# Antibody substitutions against a TerB family protein

The target is a TerB family tellurite resistance protein from Cytophagales.

Target sequence: MKFENRDIFEQIGTLFYAIAAEQHVKPLEVAELKMLISRDWLPRNLDQTKSFVSDETHFILTTLDTLQAAETPARAAFNQFVGFYKLHPEVFTSDLTQRILDTARDITRIFRADNPLDNANLVALKALFSPENVNS

Starting antibody Fv, numbered sequentially along each chain: VH: QVQLQQWGAGLLKPSETLSLTCGVYGEFDDGYNWSWVRQPPGKRLEWIGEINHSGQTLYHPSLKSRVTISLDMSKNQFSLNLTSVTAADTAVYFCARTDWGPLGGSEPWGQGTLVTVSS VL: DIQMTQSPSFVSASVGDRVTITCRASQGISKLLAWYQQKPGKAPKLVIYAASNLQSGVPSRFSGSGSGTEFTLTISSLQPEDFATYYCQHLYRYSSFGQGTKLEIK

The predicted pose of the binder on its target:
């Protein structure tokens, strides 16, 4: 059975939360994280005079609120995403995984002040999302 | 530092249900996955499945119809049930902690339980 | 379903020797591979994770390499405590282990 877009993009939101929440100097600023994600996932041809959020982006953003409210540990959120990916790798196209990686790198650079090349979560995601392992 | 200790019945008759429990002792972090692996005598290790903190399970397809892994957060324990056993299920059964944080692998492991299915 | 094939199945070697064990995956698994050491009657011990990372407490004479479908475990100077059976394990989707490589003293 095919998954709903909501299920998939909630898991992507879980991953972005995990990356942002991991071992940073100050409390996670979910509003700032939402703005970064909205920018990265905004449809390209939208009217610049309007604030517009796709259904997919909405599912990501509401998941951040839920996980923050629950004070979900970053490691638990990361492992939840990995579990979903391992169960359903076929729903992640190479374009989607590249988009996820691009945003994950931005979150790491902006929110954690870490070198993305040395971040353990990014290394794991790159291994999971390697081109030889991903369906076209 | 974490240690795993496992227990359960080691001798079963065909068609019975195998039931093993693994206790997690020491520093507990609910961000890990919890796995079961078995080893038939003289053969390779066989991964059975895993469970995460939210109760999400992943089972090897060859066992999926007969296996249940459960997690009891209040007791820091997880369990394995394997129904309708046959002689092919005779093995040493191990529990293990799996870390997906950096890139996987299982450490530590329980001490192992020999389960024998007799005729 | 991903099949893991180890070679050789058996190694006879002397203390001080350099030993290389190979693991091949039937399809690409990137770096999602672990190596374990198992002695008779004991649980496996994690040696290498993510194809090339040395587990804490494992001697530096152990090293791993590879990506995709071909992986190696190398022991640079064999010690008496290294005689054991070695298994590779992939962690991509469902997990499975290689058939093992038994390393015995010559």
């Amino acid at each position: 059975m095919k998954f709903e877009n909501r299920d998939i993009f909630e898991q992507i939101g879980t991953l972005f939360y995990a990356i942002a929440a991991e071992q940073h100097v100050k409390p996670l600023e979910v509003a700032e994280l939402k703005m970064l994600i909205s920018r990265d996932w905004l449809p390209r041809n939208l009217d610049q005079t309007k604030s517009f959020v796709s259904d997919e982006t909405h599912f990501i953003l509401t998941t951040l609120d839920t996980l923050q409210a629950a004070e979900t540990p970053a490691r638990a959120a990361f492992n939840q995403f990995v579990g979903f990916y391992k169960l359903h790798p076929e729903v992640f196209t190479s374009d989607l995984t590249q988009r996820i990686l691009d945003t994950a790198r931005d979150i790491t650079r902006i929110f954690r002040a870490d070198n993305p090349l040395d971040n353990a979560n990014l290394v794991a995601l790159k291994a999971l999302f390697s081109p030889e392992n991903v369906n076209s | 530092q974490v240690q795993l200790q496992q227990w359960g019945a080691g001798l079963l008759k065909p068609s019975e249900t195998l039931s093993l429990t693994c206790g997690v002792y020491g520093e507990f972090d609910d961000g890990y996955n919890w796995s079961w692996v078995r080893q038939p005598p003289g053969k390779r290790l066989e991964w059975i499945g895993e469970i995460n903190h939210s109760g999400q399970t992943l089972y090897h397809p060859s066992l999926k119809s007969r296996v249940t892994i459960s997690l009891d957060m209040s007791k820091n324990q997880f369990s394995l049930n394997l129904t309708s056993v046959t002689a092919a299920d005779t093995a040493v059964y191990f529990c293990a902690r799996t870390d997906w944080g950096p890139l996987g692998g299982s450490e530590p492991w329980g001490q192992g339980t020999l389960v024998t299915v007799s005729s | 379903d991903i099949q893991m094939t180890q070679s050789p199945s058996f190694v006879s070697a002397s203390v001080g020797d350099r030993v290389t064990i190979t693991c091949r995956a039937s399809q690409g698994i990137s770096k999602l591979l672990a190596w374990y050491q198992q002695k008779p009657g004991k649980a496996p011990k994690l040696v290498i994770y993510a194809a090339s990372n040395l587990q804490s407490g494992v001697p530096s004479r152990f090293s791993g390499s590879g990506s995709g479908t071909e992986f190696t475990l190398t022991i640079s100077s064999l010690q008496p405590e290294d005689f054991a059976t070695y298994y590779c394990q992939h962690l991509y989707r469902y997990s499975s282990f290689g058939q093992g490589t038994k390393l015995e003293i010559k």

All structures and binding effects here are predictions from computer models, not measurements.

1. Heavy-chain W100->G increases predicted affinity over the starting design. In CDR-H3, the tryptophan packs against target N79, whereas glycine only grazes N79 and V82, and heavy-chain L103 loses its contact with target V123. Lost contacts do not explain a gain, but removing the bulky ring may relieve crowding or let the loop bend more comfortably. The substitution is kept.

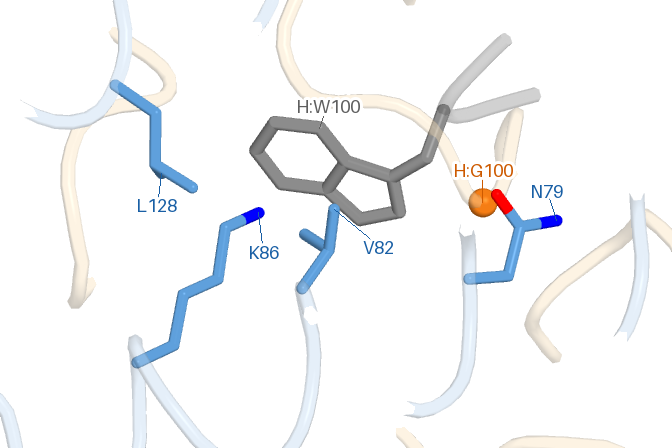
Heavy-chain W100->G beside target N79, V82, K86 and L128, with the old side chain in gray, the new one in orange and target residues in blue. These views use one predicted model apiece and draw its polar contacts as dashes; the text goes by what most predictions agree on, which may be fewer bonds.

2. Light-chain G28->Y scores far below the best design so far. This CDR-L1 glycine lightly brushes target P131 and E132, and with tyrosine the model finds no reliable binding arrangement. There may be too little room for a ring beside this target loop, or CDR-L1 may need glycine's backbone freedom. Glycine stays.

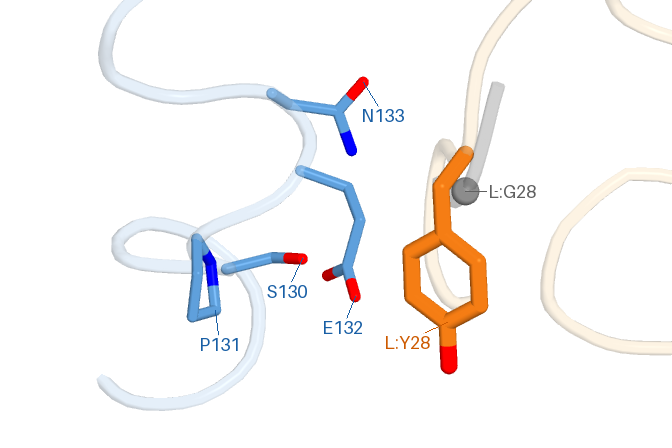
Light-chain G28->Y with target S130, P131, E132 and N133.

3. Light-chain G28->D decreases predicted affinity, and the placement of the antibody is again uncertain. Aspartate could be repelled by target E132, but charge cannot account for the result with neutral tyrosine. A need for a very small or flexible residue would fit both, and G28 is retained.

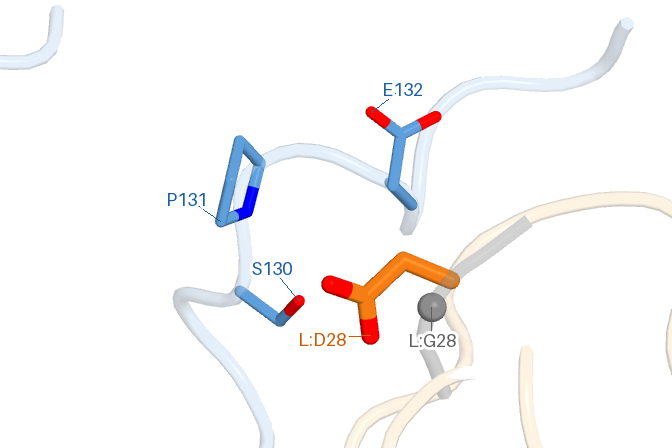
Light-chain G28->D with target S130, P131 and E132.

4. Light-chain R93->Y is far inferior by the score. In the best design so far, this CDR-L3 arginine lies against target P89, while the tyrosine design has no dependable modelled complex. A rigid ring may be a poor substitute for a long, flexible, positively charged side chain. The substitution is discarded.

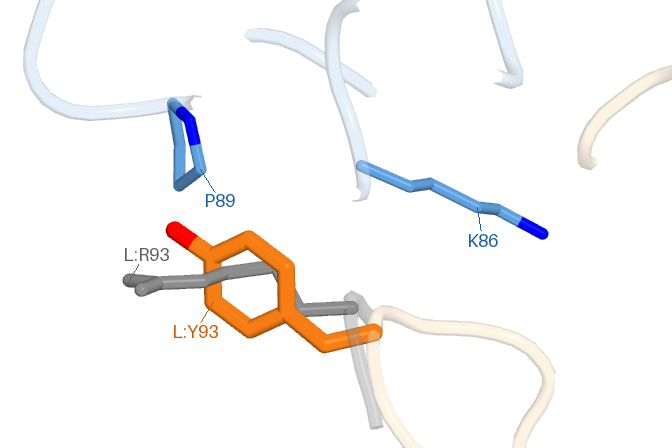
Light-chain R93->Y with target K86 and P89.

5. With heavy-chain L58->V, predicted affinity decreases sharply. The CDR-H2 leucine rests on target K86 and L87, where the hydrocarbon stem of lysine and a leucine side chain offer a nonpolar surface. With valine, the model cannot place the antibody with confidence. Valine is also hydrophobic, so its shorter reach or branching near the backbone is the likelier problem. Leucine stays.

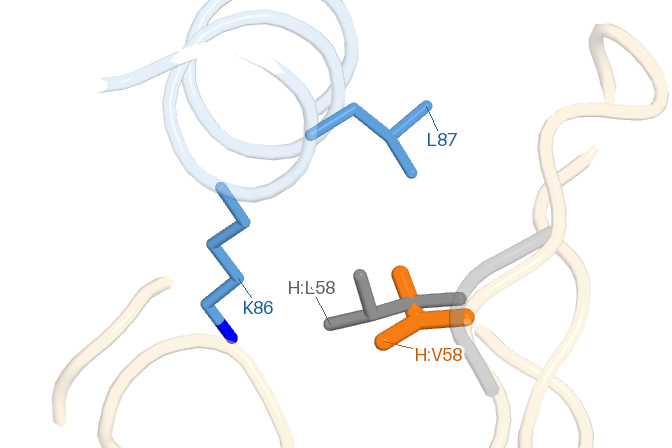
Heavy-chain L58->V with target K86 and L87.

6. Light-chain R93->V scores far below the best design so far. Arginine's packing on target P89 gives way to an uncertain binding arrangement. Since neither a large aromatic residue nor a small aliphatic one replaces it, arginine's flexible reach or charged tip probably matters, although that one contact hardly explains so large a loss. R93 remains.

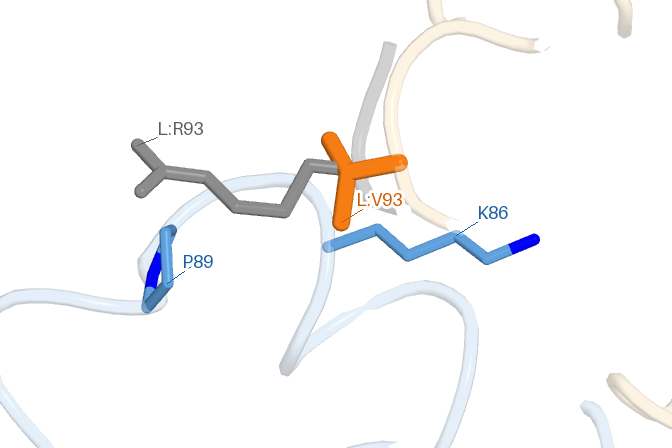
Light-chain R93->V with target K86 and P89.

7. Heavy-chain D99->T causes a large decrease in predicted affinity. The CDR-H3 aspartate forms a salt bridge with target R75, and the threonine design yields no trustworthy pose. Threonine is similar in size and can hydrogen-bond, but it is neutral, which suggests that the negative charge is what counts. Aspartate is retained.

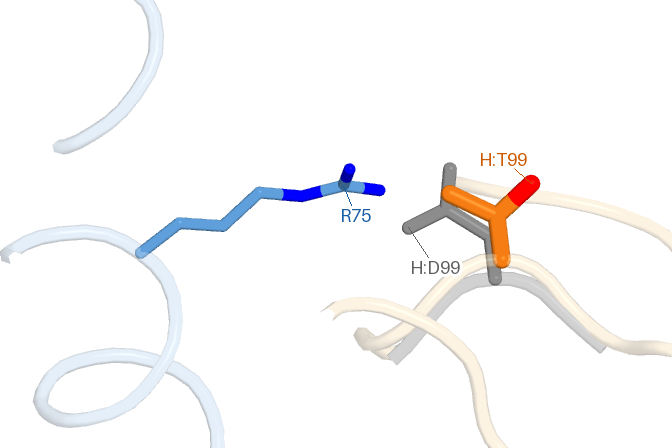
Heavy-chain D99->T, laid onto the earlier design's pose, with target R75.

8. Heavy-chain G101->F is superior by the score. Glycine makes only glancing contact with target N79, whereas phenylalanine extends from CDR-H3 to pack on target R75, F78 and N121. The ring plausibly fills unused space between target helices.

CDR-H1 contacts shift too. Heavy-chain D29 loses its salt bridge with target R75, and heavy-chain D30 gains packing on target A76. The backbone hydrogen bond from heavy-chain G31 to target N79 is replaced by ones from heavy-chain D30 and Y32. F101 is carried forward with G100.

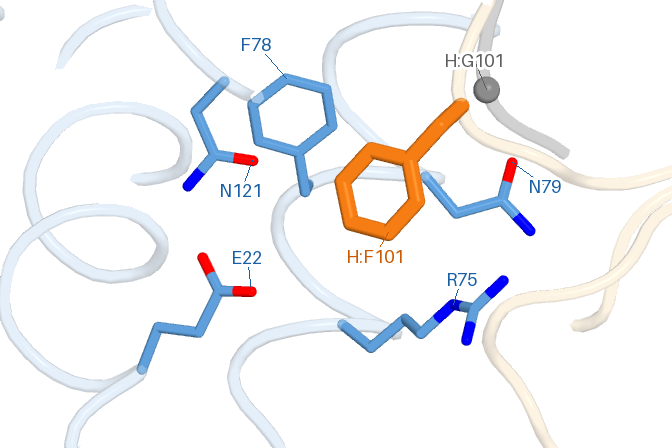
Heavy-chain G101->F with target E22, R75, F78, N79 and N121.

9. Heavy-chain D30->S leaves predicted affinity about the same. Serine keeps this CDR-H1 position's backbone hydrogen bond to target N79 but gives up the packing on target A76, as does heavy-chain H53. A backbone bond needs no particular side chain, which may explain the tolerance. With no clear gain, D30 stays.

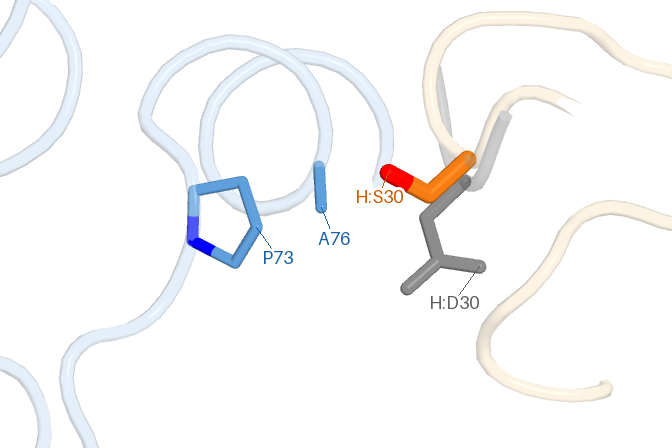
Heavy-chain D30->S with target P73 and A76.

10. Light-chain Y92->L scores below the best design so far. The CDR-L3 tyrosine skims target A127, L128 and N133. Leucine packs on N133 alone, while heavy-chain Q56 loses its packing on target L87. A nonpolar side chain against a polar asparagine may be a poor trade for a broad ring near hydrophobic residues. The substitution is dropped.

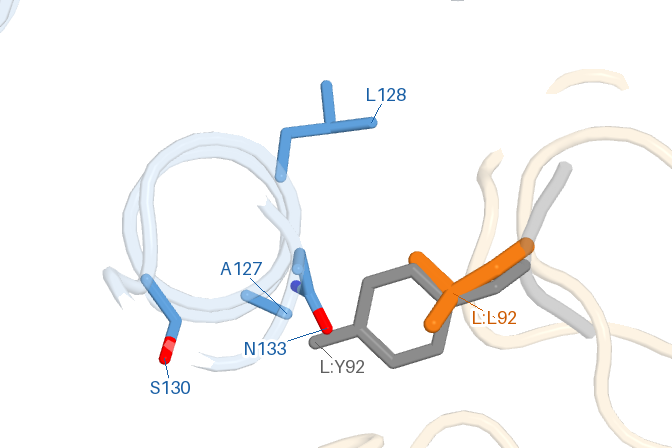
Light-chain Y92->L with target A127, L128, S130 and N133.

11. Heavy-chain D99->I is far inferior by the score. Isoleucine cannot form aspartate's salt bridge with target R75, and no convincing complex emerges. Polar threonine and nonpolar isoleucine both lack the charge, which supports the importance of the ion pair, though their shared branching near the backbone could also disturb the loop. D99 stays.

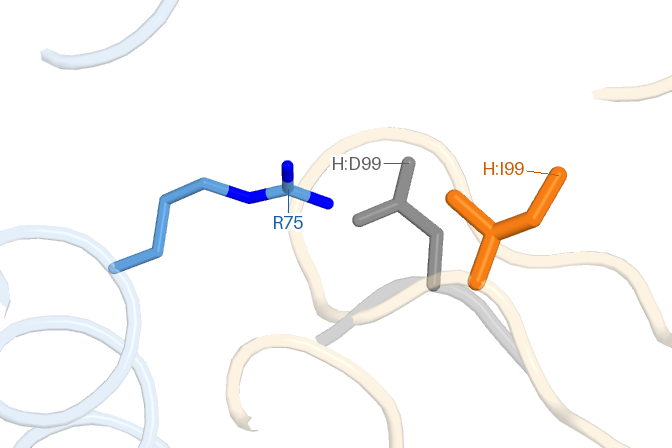
Heavy-chain D99->I with target R75.

12. Light-chain K31->I increases predicted affinity. The CDR-L1 lysine has no consistent contact with the target, while isoleucine just reaches target V123 and A127. Light-chain R93 also gains packing on target K86. The new contacts at position 31 are light, so part of the benefit may come from removing a charge beside a hydrophobic patch. I31 joins the best design so far.

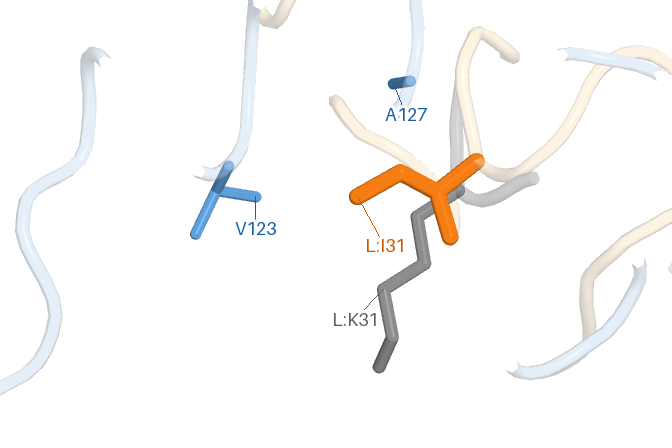
Light-chain K31->I with target V123 and A127.

13. With heavy-chain L103->F, predicted affinity decreases. At this stage the CDR-H3 leucine packs on target V123 and A124, whereas phenylalanine only brushes target A120. The larger, flat ring apparently cannot settle onto the helix surface that leucine fits, so extra hydrophobic bulk yields less contact. Leucine is kept.

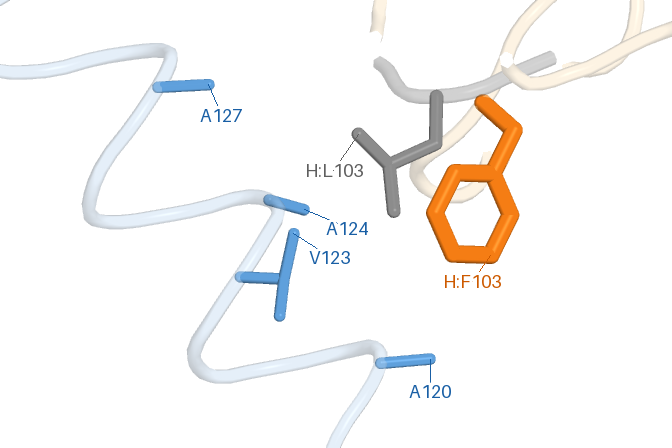
Heavy-chain L103->F with target A120, V123, A124 and A127.

14. Heavy-chain F101->R scores about level with the best design so far. Phenylalanine now packs on target R75, F78, A120, N121 and A124. Arginine keeps the packing on F78 and A120, forms a salt bridge with target E22 and hydrogen-bonds to N121, but brings its positive charge close to R75.

Hydrogen bonds to target N79 pass from heavy-chain Y32 and N33 to heavy-chain G31 and N52. Heavy-chain D30 gains packing on target P73, and heavy-chain P102 loses it on target V82. The gains and losses seem to cancel, and F101 stays.

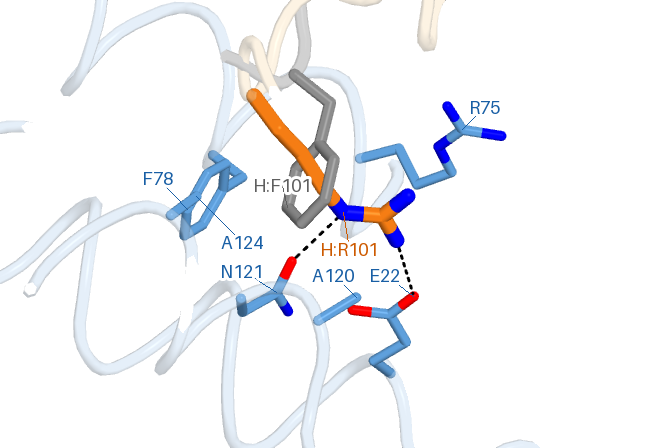
Heavy-chain F101->R with target E22, R75, F78, A120, N121 and A124.

The best design overall combines heavy-chain W100->G + G101->F with light-chain K31->I. It scores far above the starting design, and its interface is modelled with confidence.

Final sequence: VH: QVQLQQWGAGLLKPSETLSLTCGVYGEFDDGYNWSWVRQPPGKRLEWIGEINHSGQTLYHPSLKSRVTISLDMSKNQFSLNLTSVTAADTAVYFCARTDGFPLGGSEPWGQGTLVTVSS VL: DIQMTQSPSFVSASVGDRVTITCRASQGISILLAWYQQKPGKAPKLVIYAASNLQSGVPSRFSGSGSGTEFTLTISSLQPEDFATYYCQHLYRYSSFGQGTKLEIK

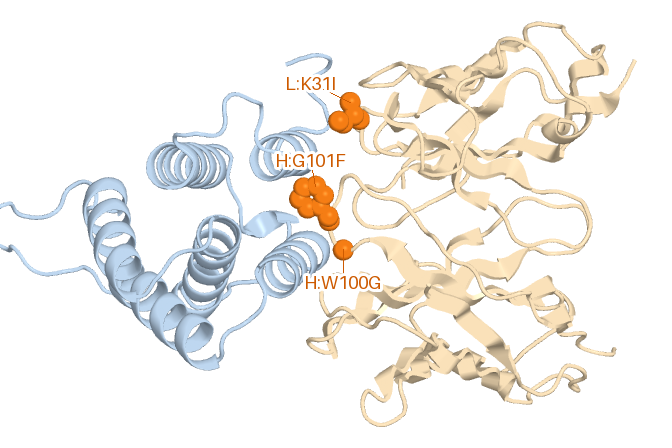
The whole final complex, with the target in pale blue, the antibody in pale orange and side chains that differ from the start as orange spheres.

Against this target, the predictions favor a CDR-H3 with its bulk in the right place: glycine at heavy-chain 100 and a large side chain at 101, either phenylalanine or arginine, reaching target F78 and N121. They also favor aspartate at heavy-chain 99. Its salt bridge with target R75 is seen in earlier designs, though it is not among the final model's contacts.

The target's nonpolar surfaces appear to need a close match in shape. The preferred residues are leucine at heavy-chain 103 for target V123 and A124, leucine at heavy-chain 58 for target K86 and L87, isoleucine at light-chain 31 near target V123 and A127, and tyrosine at light-chain 92 for target L128. Arginine is favored at light-chain 93, where it packs on target K86 and P89 and hydrogen-bonds to the K86 backbone. The final model also has a salt bridge from heavy-chain E50 to target K86 and hydrogen bonds from CDR-H1 to target N79, with heavy-chain 30 accepting either aspartate or serine.

The predictions argue against adding a side chain at light-chain G28, replacing heavy-chain D99 or light-chain R93 with neutral residues, shortening heavy-chain L58, and placing bulky rings at heavy-chain 100 or 103.